The target is the reactive intermediate/imine deaminase from Cyanophyceae.

Target sequence: MARQVIRTEKAPAPVGPYNQAIVATGKMVFVAGQIAIDPVLGDVVHTTDITKQTEQVMTNLEAILTQAGATFNDVVKTSVFLSDMQDFAAMNAVYARYFSTDSAPARACVQVSRLPKDVLVEIECIAVIS

Starting binder: GYEELAKRILERMEGASYEEKAQKLASKFLLYFEGHRDPALFEFAAGLSEEELEALGEYMAEYFRREGYPQHGEFILEAVRRYWELNR

All structures and binding outcomes here are computed predictions, untested by experiment.

## Step 1: Ser27 and Leu31

How does the starting binder fare with aspartate in place of Ser27 and phenylalanine in place of Leu31, both in helix 2?

Result: Predicted binding is far weaker. Ser27 hydrogen-bonds to the backbone of target Gln86, Phe88 and Ala89, while Leu31 rests against target Met85 and Phe88. The variant cannot be placed reliably, and neither swap can be blamed alone.

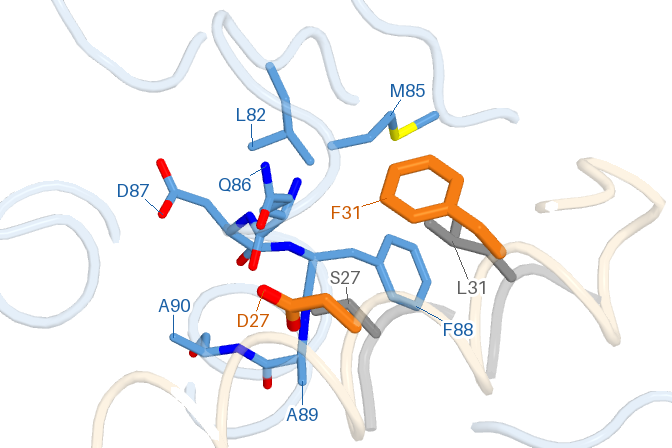
Aspartate at 27 and phenylalanine at 31, overlaid on the earlier pose near target Met85, Gln86 and Phe88, with old side chains gray, new ones orange and target residues blue. Dashes in these pictures mark polar contacts in a single prediction; the text counts only contacts that most of the models share.

## Step 2: Phe64

What does tyrosine in place of Phe64 do in binder helix 4?

Result: The swap is predicted to be neutral and is not kept. Both rings lie against target Ala89 and Ala93, so the hydroxyl seems to add little.

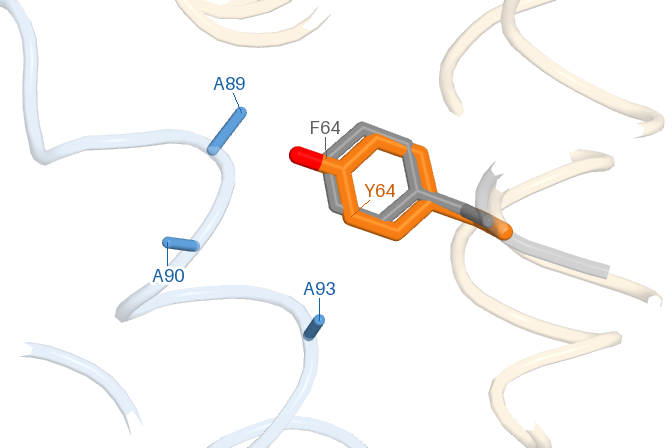
Tyrosine in place of Phe64, near target Ala89, Ala90 and Ala93.

## Step 3: Leu30

What follows from isoleucine in place of Leu30 in binder helix 2?

Result: Computed binding goes down sharply. Leucine contacts target Phe88 and Ala89, whereas the variant's binding mode is uncertain. Branching nearer the backbone may fit poorly here.

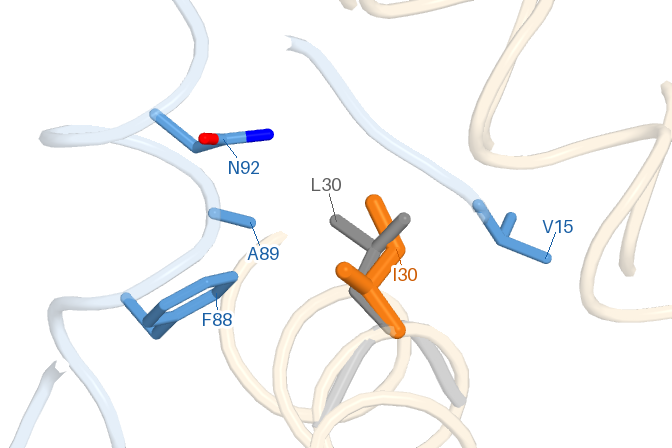
Isoleucine in place of Leu30, near target Phe88 and Ala89.

## Step 4: Tyr69

How does tryptophan in place of Tyr69 fare in a binder loop?

Result: It comes out behind in the prediction. Tyrosine sits against target Ala93, Val94 and Arg97. The variant has no dependable placement, perhaps because the larger ring is hard to accommodate.

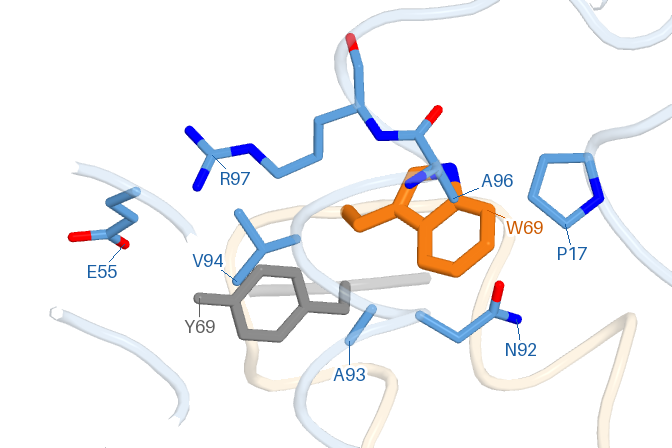
Tryptophan in place of Tyr69, overlaid on the earlier pose near target Ala93, Val94 and Arg97.

## Step 5: Glu67 and Arg82

What if the binder has lysine in place of Glu67 (helix 4) and threonine in place of Arg82 (helix 5)?

Result: Computed binding goes up, and this becomes the working design. Threonine loses arginine's hydrogen bonds to the backbone of target Ala13 and Pro14, and its contact with Val15. Neither residue at 67 steadily touches the target, so the contacts leave the gain unexplained.

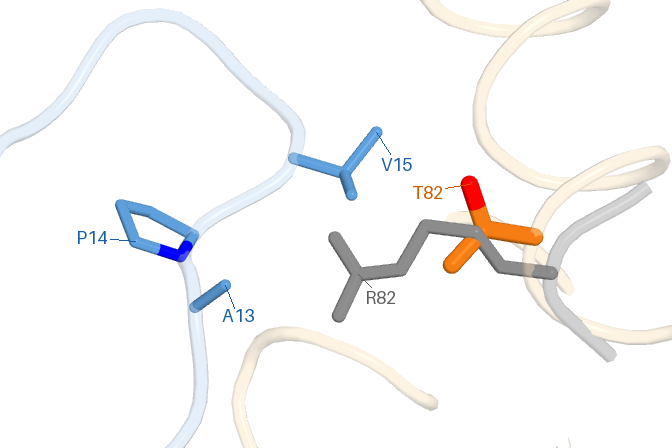
Threonine in place of Arg82, near target Ala13, Pro14 and Val15.

## Step 6: Thr82

What happens with arginine back in place of the binder's Thr82?

Result: Predicted binding is stronger, and the swap is kept. Arginine regains its backbone bonds to target Ala13 and Pro14 and leans on Ala13 and Val15. The working design now differs from the start only by Lys67, which points to lysine as the source of the previous gain.

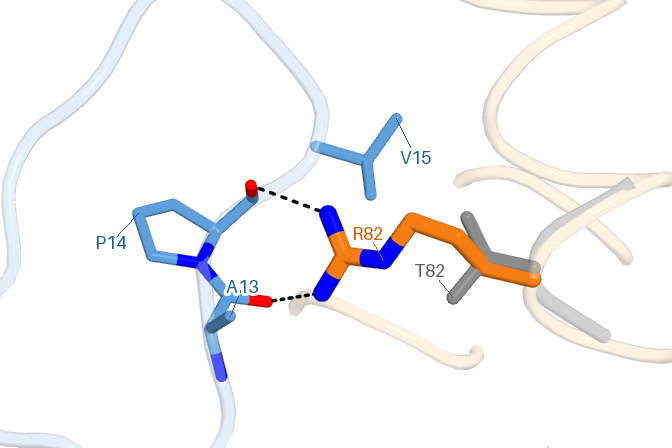
Arginine in place of Thr82, near target Ala13, Pro14 and Val15.

## Step 7: Ala26 and Leu30

How does binder helix 2 respond to isoleucine in place of Ala26 and valine in place of Leu30?

Result: The pair comes out far behind in the prediction. Ala26 only grazes target Ala89, which Leu30 contacts along with Phe88. The variant docks unconvincingly. Valine branches like the isoleucine of step 3, but added bulk at 26 could also matter.

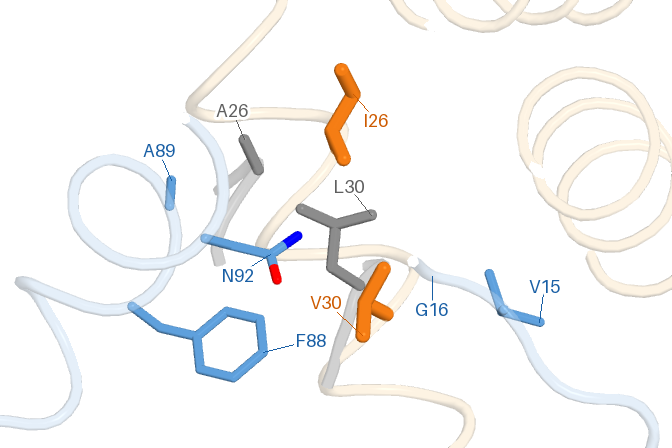
Isoleucine at 26 and valine at 30, near target Phe88 and Ala89.

## Step 8: Tyr69

What does leucine in place of Tyr69 do in the binder loop?

Result: It is predicted to be strongly deleterious. The ring that meets target Ala93, Val94 and Arg97 is gone, and no reliable complex emerges. With step 4, this suggests that tyrosine's shape or hydroxyl matters beyond hydrophobicity.

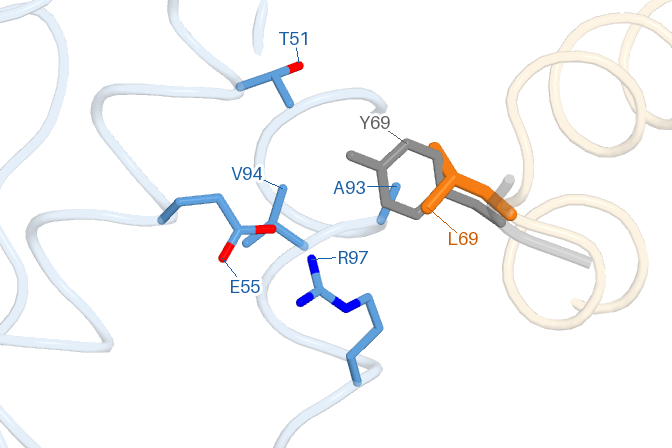
Leucine in place of Tyr69, near target Glu55, Ala93, Val94 and Arg97.

## Step 9: His72

How does phenylalanine in place of His72 fare in binder helix 5?

Result: Predicted binding is much weaker. Both rings touch target Ala89, Asn92 and Ala93, but phenylalanine cannot make histidine's hydrogen bond to the Ala89 backbone. The site appears to need a polar group.

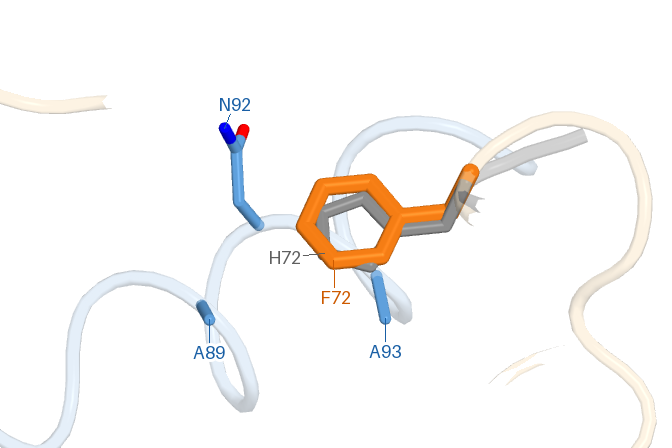
Phenylalanine in place of His72, near target Ala89, Asn92 and Ala93.

## Step 10: Phe75

What about aspartate in place of Phe75, in the same helix?

Result: Computed binding goes down steeply. Phenylalanine covers target Gly16 and Pro17, while aspartate reaches only Gly16. Binder His36 also loses contact with target Met85. A short, charged side chain probably suits this nonpolar stretch of loop poorly.

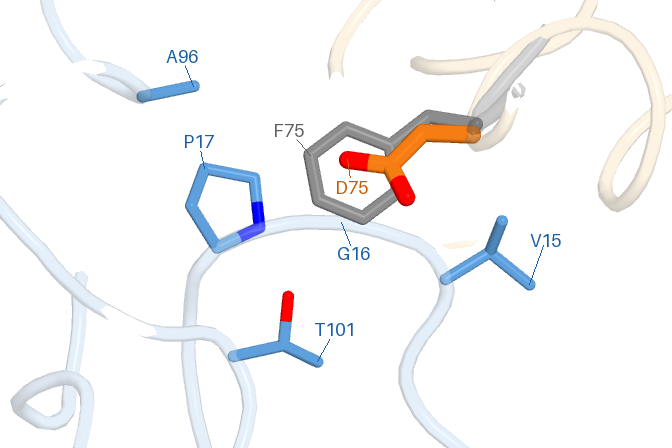
Aspartate in place of Phe75, near target Gly16 and Pro17.

## Step 11: Ala79

What comes of threonine in place of Ala79 in binder helix 5?

Result: The prediction puts it far behind. Alanine just brushes target Val15, and threonine makes no lasting contact. Binder Tyr69 gains target Thr51, but binder His36, His72 and Glu78 lose interactions with target Cys109, Ala89 and Val15, respectively. The branched side chain may shift how the binder sits.

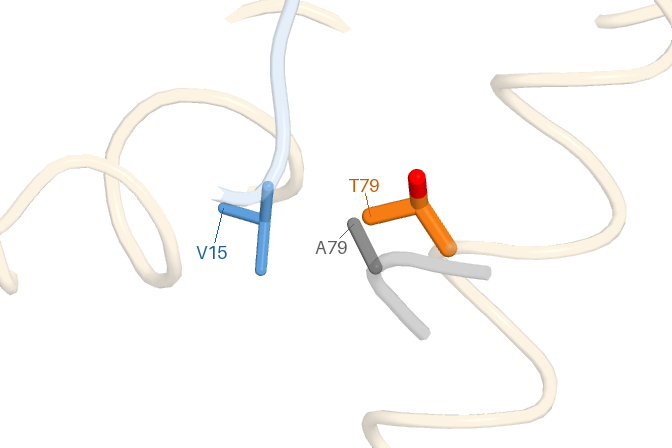
Threonine in place of Ala79, near target Val15.

## Step 12: Phe64

How does binder helix 4 respond to isoleucine in place of Phe64?

Result: The swap is predicted to be highly deleterious. Phenylalanine spans target Ala89, Ala90 and Ala93, and the variant's placement is uncertain. Since tyrosine is tolerated, this alanine patch seems to favor a flat ring.

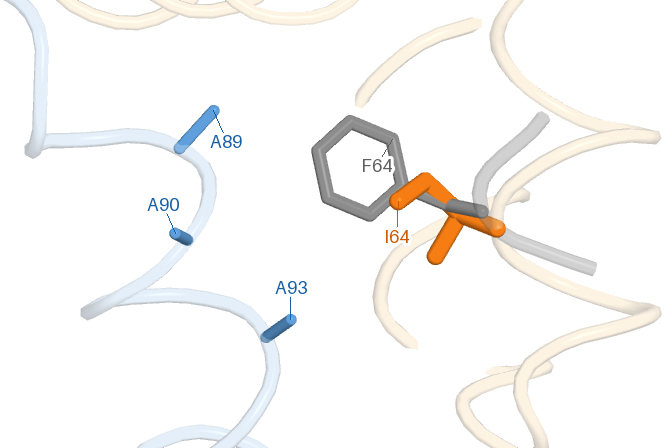
Isoleucine in place of Phe64, near target Ala89, Ala90 and Ala93.

## Step 13: Leu31 and Arg82

What if the binder carries isoleucine in place of Leu31 and phenylalanine in place of Arg82?

Result: Predicted binding is far weaker. Isoleucine still meets target Met85 and Phe88, but phenylalanine loses arginine's hold on target Ala13, Pro14 and Val15. Binder His36 also lets go of target Met85 and Cys109. Losing arginine plausibly contributes, though the swaps are not separated.

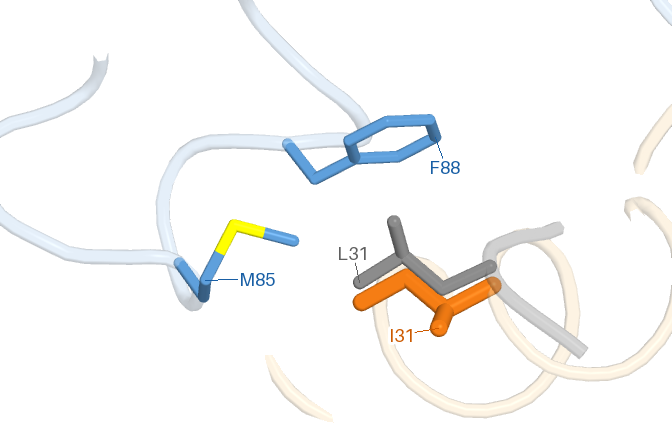
Isoleucine in place of Leu31, near target Met85 and Phe88.

## Step 14: Glu34 and Glu78

How does the binder fare with methionine in place of both Glu34 (helix 2) and Glu78 (helix 5)?

Result: Computed binding goes down. Position 34 still touches target Tyr18 and Phe88, and 78 still touches target Val15. However, Glu34's salt bridge to target Arg107 disappears, as do binder His36's contacts with target Met85 and Cys109. The missing charge pair is one possible cause.

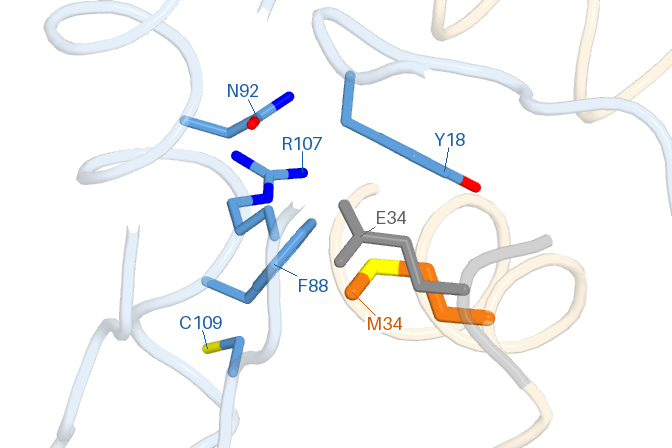
Methionine in place of Glu34, near target Tyr18, Phe88 and Arg107.

## Step 15: His72

What does glutamate in place of the binder's His72 do?

Result: It comes out far ahead in the prediction and joins the working design. Glutamate keeps the contacts with target Ala89, Asn92 and Ala93, and hydrogen-bonds to Asn92 instead of the Ala89 backbone. A carboxylate is a good partner for an amide, which may explain the contrast with phenylalanine.

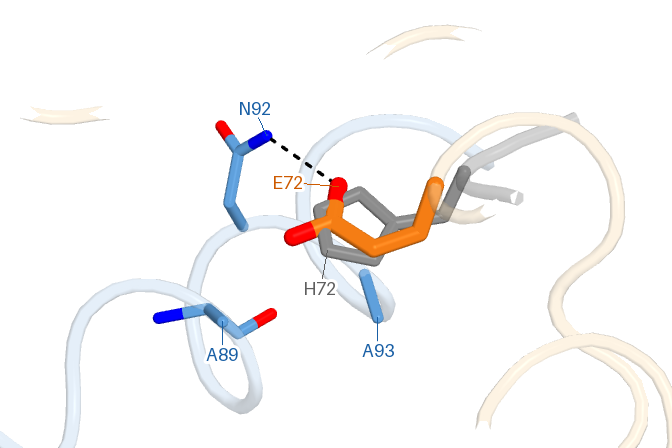
Glutamate in place of His72, near target Ala89, Asn92 and Ala93.

## Step 16: Glu34

What follows from tyrosine in place of the binder's Glu34?

Result: Predicted binding is about the same, so glutamate stays. Tyrosine keeps target Tyr18 but loses Phe88 and the Arg107 salt bridge. In apparent compensation, it touches target Ala108 and Cys109 and hydrogen-bonds to Arg107 and the backbone of Arg107 and Cys109. Binder Tyr69 also picks up target Thr51.

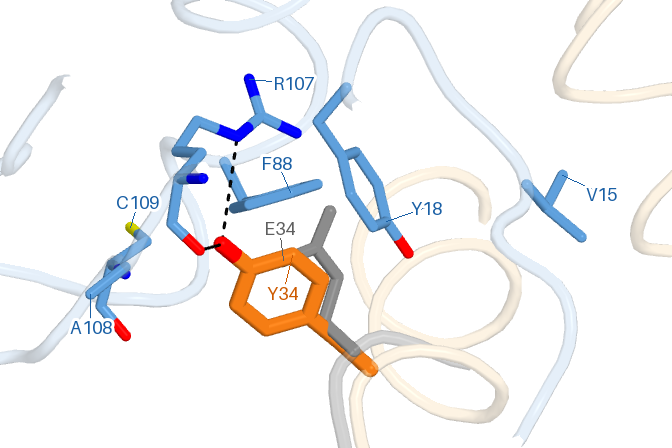
Tyrosine in place of Glu34, near target Tyr18, Arg107, Ala108 and Cys109.

## Step 17: Lys24

How does arginine in place of Lys24 fare in binder helix 2?

Result: Computed binding is essentially unchanged, and lysine stays. Both residues lie against target Gln86. Arginine adds a hydrogen bond to it, perhaps worth little in competition with water.

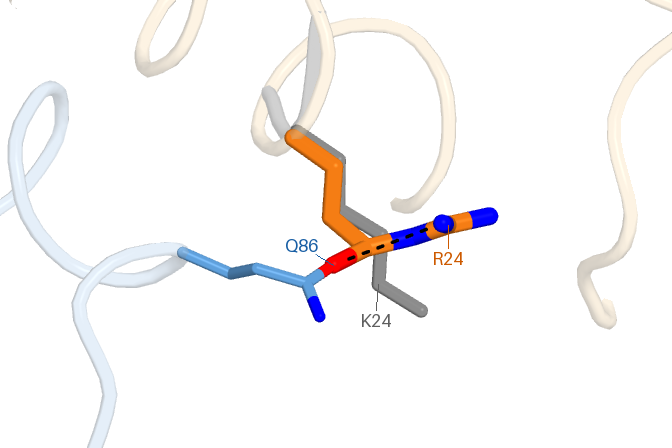
Arginine in place of Lys24, near target Gln86.

## What the predictions favor

The best design carries lysine in place of Glu67 and glutamate in place of His72, and its predicted binding is far stronger than the starting binder's.

Final binder: GYEELAKRILERMEGASYEEKAQKLASKFLLYFEGHRDPALFEFAAGLSEEELEALGEYMAEYFRRKGYPQEGEFILEAVRRYWELNR

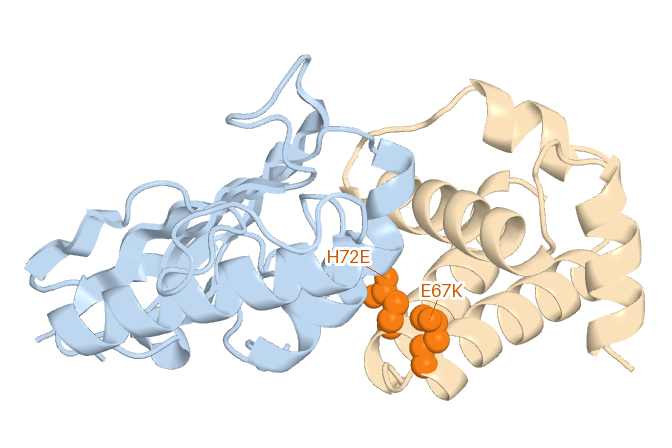
The final complex, with the target pale blue, the binder pale orange and the changed side chains, Lys67 and Glu72, as orange spheres.

Against the target's helical surface from Met85 to Arg97, the predictions favor a binder with leucine at 30, an aromatic ring at 64, tyrosine at 69 and a hydrogen-bonding side chain at 72, best of all glutamate among those tried. Binder Ser27 and Leu31 add backbone hydrogen bonds and nonpolar contact there, though neither is tested alone.

Along the target loop from Ala13 to Pro17, they favor the binder's Phe75 for nonpolar cover and Arg82 for reaching the backbone. Binder position 34 accepts glutamate or tyrosine, both of which engage target Arg107. Lys67 helps without a steady contact.

The predictions argue against side chains that branch near the backbone at binder positions 30, 64 and 79, leucine or tryptophan at 69, a nonpolar ring at 72 and a small acid at 75.